The binder covers a largely hydrophobic stretch of helices, bordered by more polar loops, on uridylate kinase from Metallosphaera sedula. It is a minibinder of 87 residues that lays two helices across this surface.

Target sequence: MKLVIKVTGKFFDDQGDKTPLSSAIRSLVQEGHRVALVTGGGTTARKYISLGRSLNLNEASLDLLGIWVARLNAFLMALSMPDLAYSRIPESLEQFLEYWGHGKVVVVGGFQPGQSTAAVSALVAEAISADYLVMVTTVEGVFDSDPKKNPNAKFLPRVTTTELKSILENTQSVKAGTYELLDPMAMKIVERSRIKVIVTSVDKIGKLTRIIKGEETASIVEPV

Starting binder sequence: HDDDDDDRDADEQIEAQMQALMEEMLELQAQMGELLQEGAEAKDDGDDERRARLRRQVLDALADLSRKIDQFEALAEQLRDRRRRRR

Folding the sequences together gives this model.
């Protein structure tokens, strides 16, 4: 299969061991999958953006701070897999497609201001006609409300993009809700190209091969 | 013989340059964090000239980081090509 794996920047916030992710990517490649890996900026990027507002950086420049944190994370991941990964980090979809043509794992951070790494992962998935976009995030999957704020939030093993949009709108309208899995741009791309999305936790990185097979708990977002 | 030793020495020099660039990129990232923190302090102090200077330094650091990554990638490609030619 062709897989795009987007990993939350929280995975990169610590000087923690990157081996769980590189081992998971290696296992997917050994099973015959082609993999693109997208890295986020995490709390470091958010910290830099917050501090950058004190310097009156405009929104494009603030986005660049976040993009470069994500690109450094991507660069470090590519270095951890020198036999599997292409050595360069694409800065645009055109560069991604060029590097993808070499048949290696391509690791991606951010492209340009105004695009989240979730949106980048959806664009990459669209461009390669991925079988799945796998969102590796801080929650076990999709819940009917923010599980970090509502202990009664119900896990949804399967949800449509219509249902997910409804959940995200209700959470945001509560004002305190920050529960968001796909931003509006990423959601539009997933819908227009009918991309299936798997949502799982960083805690389950070691189980990605089983998650792809449906042998482990995760949420599937069906495009409608 | 002597060609093999020369190739190994050249590869080791490229690897050393790559390691130095990695350390420089991590130091530059740390420096950028300090500049951002100083910017918050300059804002609290109302020091607009210092804020403008720090803003320019952050933007320069982003450009420098981009250049260092490009240099590292070029060295990595050079090392890969050298090893490929010896096979």

All structures and binding effects here are computed rather than measured, and they may be mistaken. Each mutant is compared with the parent, meaning the best design up to that point.

The first mutant is L65I, in the binder's second helix, where the leucine only grazes target W68. Built from the starting design, it is predicted to be the weaker binder. No reliable bound arrangement emerges, so its contacts are unknown. Isoleucine branches close to the backbone and may sit less comfortably in this helix.

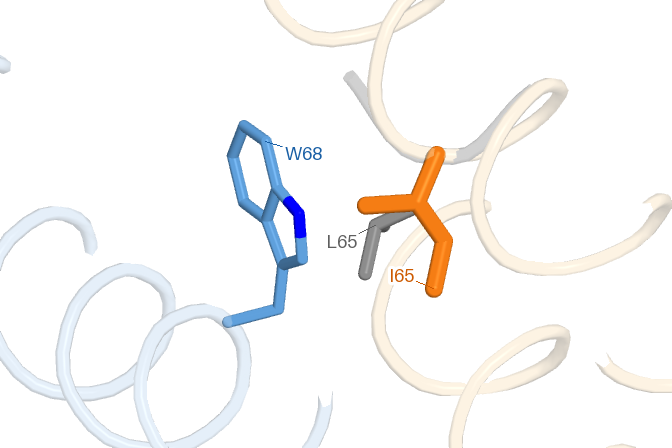
Binder change L65I beside target W68, with the old side chain in gray, the new one in orange and target residues in blue. Throughout, dashed lines are the polar contacts of just the one model drawn; the discussion ignores those that don't recur across predictions.

E73N changes a second-helix glutamate that lies against target R88, forms a salt bridge with it and hydrogen bonds to the backbone of target I89. In the prediction, this mutant may well bind more tightly than the parent. The asparagine stays against R88 but gives up both polar bonds, while binder D70 is no longer close to the like-charged target E91. Relief of that repulsion may outweigh the lost salt bridge. E73N is carried forward.

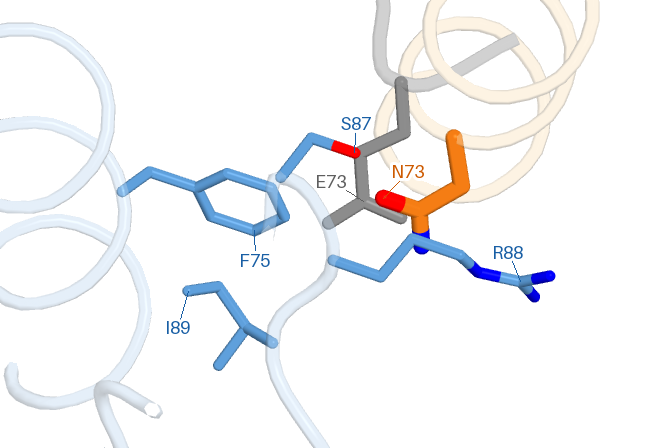
Binder change E73N with target F75, S87, R88 and I89.

N73Q lengthens that asparagine, which rests on target R88, by one carbon. Predicted binding is lower, and the mutant cannot be placed with confidence. Glutamine has about the reach of the original glutamate, so a shorter side chain seems to suit this spot.

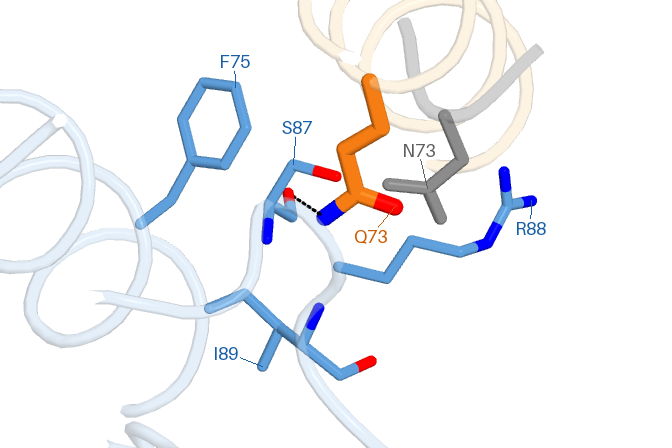
Binder change N73Q with target F75, S87, R88 and I89.

A40Q/L59S alters both helices. Binder A40 brushes target L51 and S54, and binder L59 leans on target L57. The modelled complex is likely looser than the parent's, and its geometry is uncertain. Glutamine may crowd the target, or serine may leave L57 uncovered, but the pair cannot tell us which.

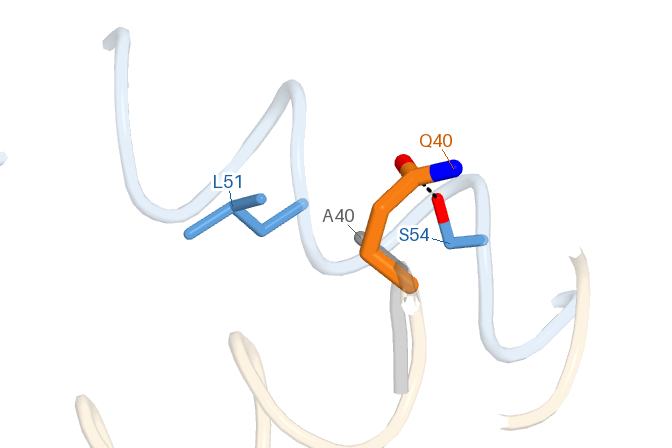
Binder change A40Q with target L51 and S54.

R55V/S66D/I69L runs along the second helix. Binder R55 lies across target L55 and L57 and hydrogen bonds to the backbone of that L55. Binder S66 meets target W68, and binder I69 meets both W68 and F75. The mutant is expected to be a much weaker binder than the parent, and no dependable structure results. Valine cannot make arginine's hydrogen bond, aspartate brings charge next to an aromatic ring, and leucine reshapes a hydrophobic contact. Any of these could contribute.

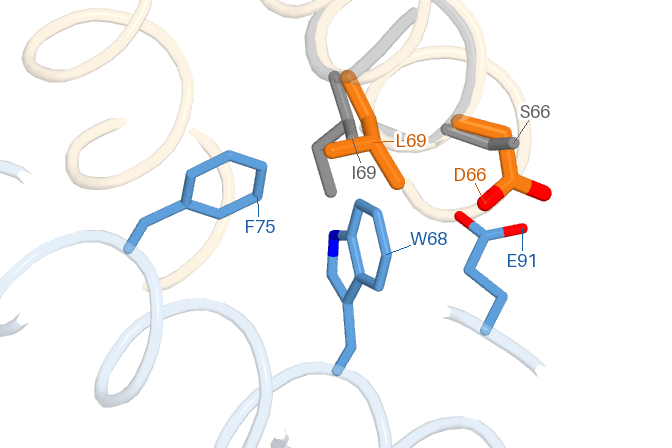
Binder changes S66D and I69L with target W68, F75 and E91.

Q29M changes a first-helix glutamine that nestles against target Y48 and L72, with a backbone hydrogen bond to Y48. By the computation, this change alone may well leave binding far weaker. The mutant's placement is unresolved. Methionine is similar in length but lacks the amide, which suggests that this position needs polar character despite its hydrophobic neighbours.

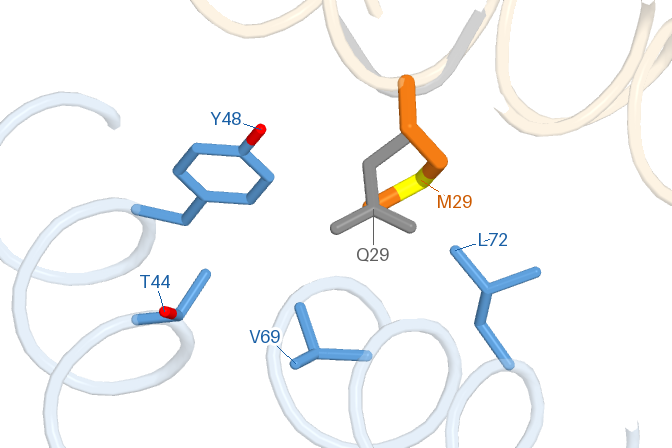
Binder change Q29M with target T44, Y48, V69 and L72.

K43D replaces a first-helix lysine that rests against target S54. Predicted binding is much lower, with no trustworthy model of the complex. Aspartate is shorter and opposite in charge, and either difference could matter, though so modest a contact does not explain so large an effect.

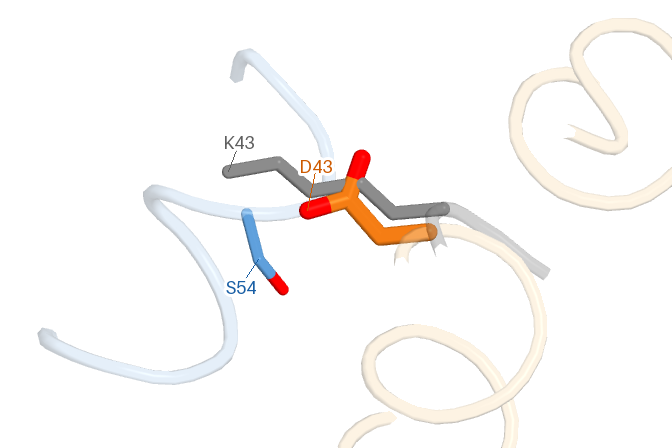
Binder change K43D with target S54.

L59R returns to the binder leucine that covers target L57. The computed complex is likely far looser than the parent's, and the binder finds no convincing position. A charged group is probably a poor partner for the target's leucine. Serine here, in A40Q/L59S, is also part of a setback, consistent with a preference for a hydrophobic side chain.

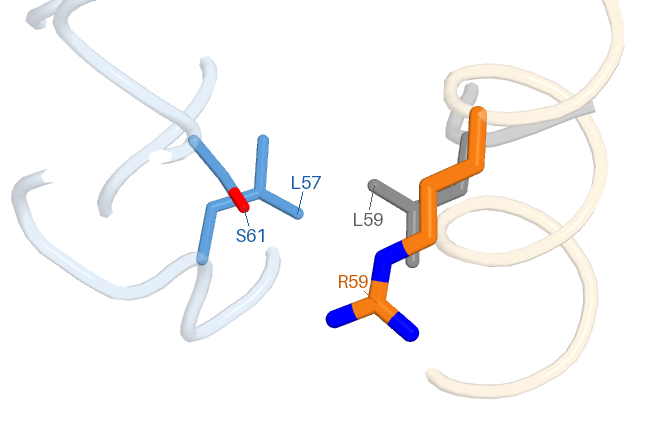
Binder change L59R with target L57 and S61.

R55L/S66A/I69A revisits the binder arginine on target L55 and L57, the serine on target W68, and the isoleucine on target W68 and F75. It is predicted to be much the weaker binder, and its contacts cannot be read reliably. Both triple mutants remove the arginine's hydrogen bond, a plausible shared cause. Alanine at 69 also strips away hydrophobic bulk, however, so neither mutant isolates the arginine.

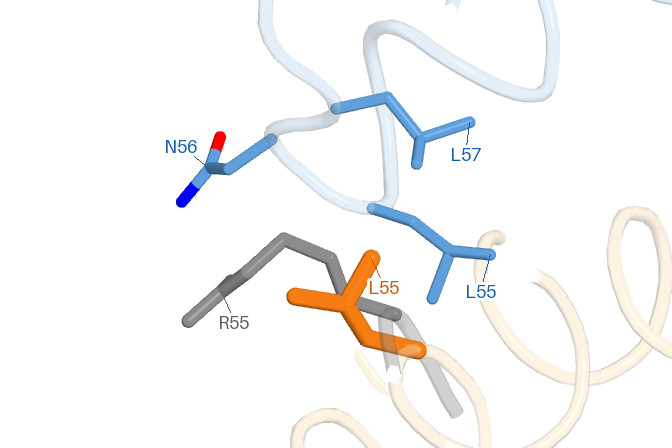
Binder change R55L with target L55, N56 and L57.

M18Q/F72W pairs a first-helix methionine that has no lasting target contact with a second-helix phenylalanine that sits on target F75 and L79. The prediction is that this mutant may well bind more tightly than the parent. Binder W72 keeps the same partners, and binder Q18 still makes no consistent contact. The larger ring may cover the hydrophobic patch better, although the credit belongs to the pair. Both changes join the parent.

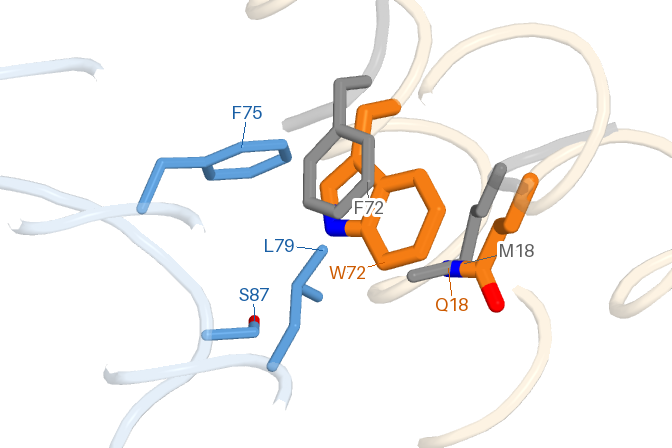
Binder changes F72W and M18Q with target F75, L79 and S87.

E15L changes a glutamate early in the first helix that has no regular contact with the target. Predicted binding is much higher. The leucine lightly touches target P82, and binder Q18 now hydrogen bonds to target S87. Replacing a charge with a nonpolar group may let this end of the helix settle against the loop, which would explain more than the light touch can. E15L is kept.

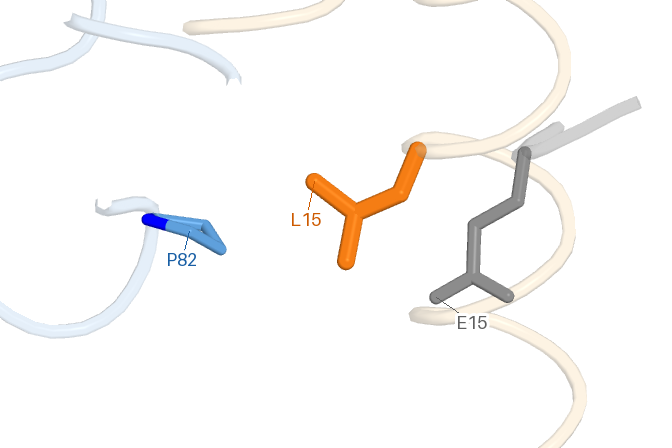
Binder change E15L with target P82.

R51E reverses the charge of a second-helix arginine that hydrogen bonds to the backbone of target S54. The modelled complex is likely far looser than the parent's. The glutamate bonds to target N56 instead, binder K43 gains hydrogen bonds to N56 and the S54 backbone, and binder R80 settles on target Y86. Meanwhile, binder Q18 loses target S87 and binder L54 loses target L55. Glutamate cannot donate a hydrogen bond as arginine does, and the binder appears to shift in response. New contacts do not necessarily make a better interface.

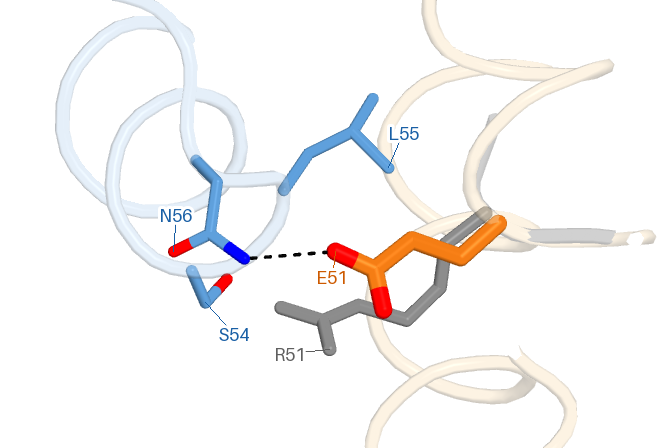
Binder change R51E with target S54, L55 and N56.

W72V shrinks the binder tryptophan, which in the current parent covers target F75 and L79 and hydrogen bonds to the backbone of target S87. The mutant is computed to be a far weaker binder. Valine reaches only F75. The contacts of binder Q18 with target S87 and binder L54 with target L55 also vanish, as does an unfavorable approach of binder R83 to target K104. Both phenylalanine and tryptophan span F75 and L79, so a large ring seems needed to bridge them.

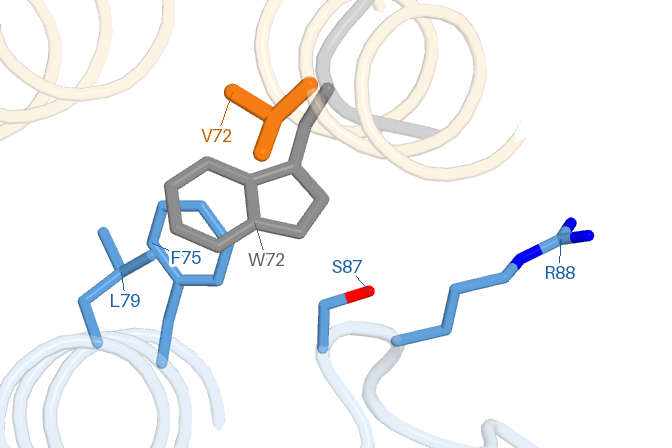
Binder change W72V with target F75, L79, S87 and R88.

L36F/I69V enlarges binder L36, which contacts target Y48, L51 and L65, and trims binder I69, which contacts target W68 and F75. In the model, it may well bind about as tightly as the parent. The phenylalanine adds target G52 and L55, the valine keeps both aromatic partners, and binder A40 gains a backbone hydrogen bond to target S54. However, binder M32 parts from target L65 and binder L59 from target L57. Gains and losses may cancel, and the parent stays as it is.

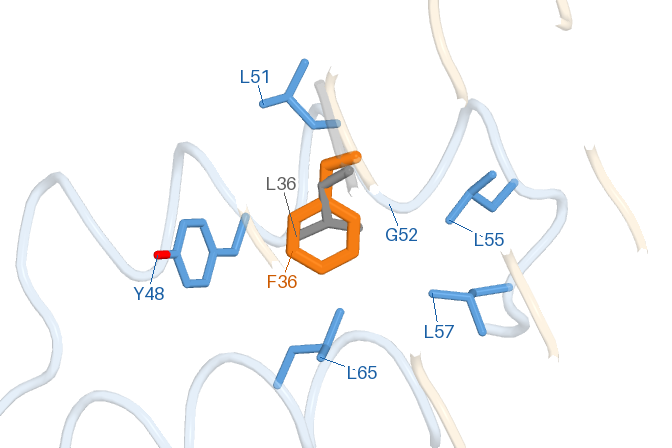
Binder change L36F with target Y48, L51, G52, L55, L57 and L65.

M22L/R80M/R82A touches both helices. Binder M22 lies among target L72, F75, L76 and L79, binder R80 hydrogen bonds to target Y86, and binder R82 has no stable partner. Predicted binding is higher. Binder L22 keeps all but L72, which binder L26 takes up in exchange for L76. Binder M80 rests against Y86, while A82 remains out of contact. Binder Q29 also reaches target V69, and binder L62 reaches target L64. A snugger hydrophobic fit is a plausible reason, though no single change can claim it. All three are carried forward.

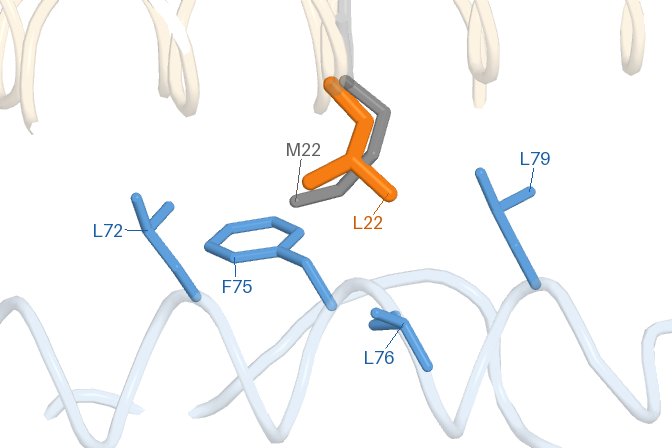
Binder change M22L with target L72, F75, L76 and L79.

S66A removes the hydroxyl from a binder serine that now just skims target W68. The predicted complex is likely no different in strength from the parent's, which is retained. Alanine makes the same faint contact, so the hydroxyl seems dispensable. This hints that the trouble with R55L/S66A/I69A lies at 55 or 69, although that mutant has a different parent.

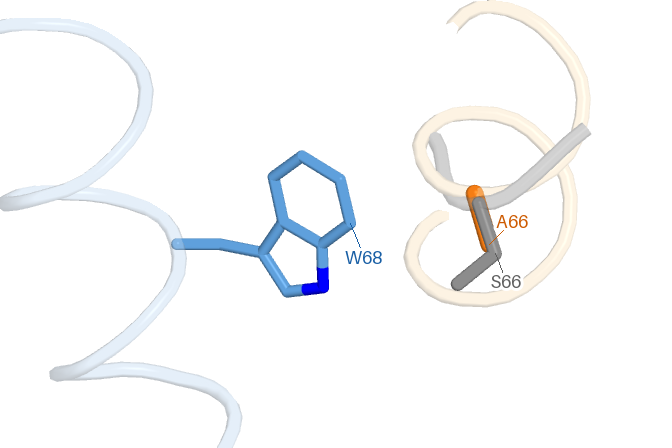
Binder change S66A with target W68.

The best design overall is therefore E15L/M18Q/M22L/F72W/E73N/R80M/R82A. It is predicted to bind far better than the starting design, with a confidently modelled interface.

Final binder sequence: HDDDDDDRDADEQILAQQQALLEEMLELQAQMGELLQEGAEAKDDGDDERRARLRRQVLDALADLSRKIDQWNALAEQLMDARRRRR

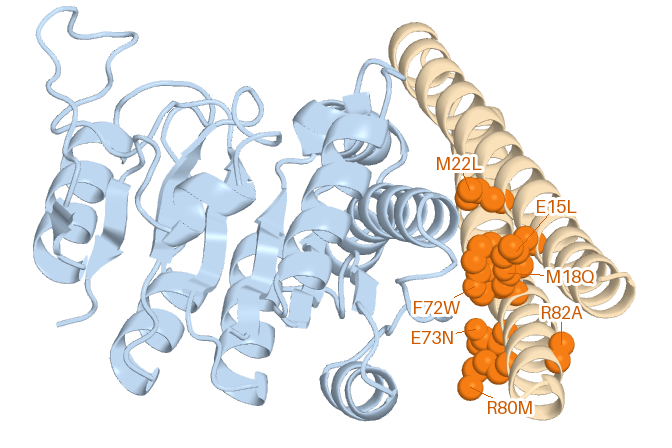
The whole final complex, with the target in pale blue, the binder in pale orange and side chains that differ from the start as orange spheres.

The predictions favor a hydrophobic core on this target. Binder 72 wants a large aromatic over target F75 and L79, and the tryptophan there also bonds to the S87 backbone. Around it, the best design sets binder L22 against the same patch, binder L62, L65 and I69 against target W68, and binder L36 against target Y48 and L51. Binder Q29 sits within this core but is best left polar.

At one end of the interface, the predictions favor leucine at binder 15 beside target P82 and a short, neutral asparagine at binder 73 beside target R88. Binder Q18 bonding to target S87 and binder M80 lying on target Y86 complete that side. At the other end, they favor keeping binder K43 and R51 by target S54, binder L59 on target L57, and probably binder R55 on target L55. The changes to avoid are acids at binder 43 or 51, arginine at 59, methionine at 29, isoleucine at 65, glutamine at 73 and a small side chain at 72.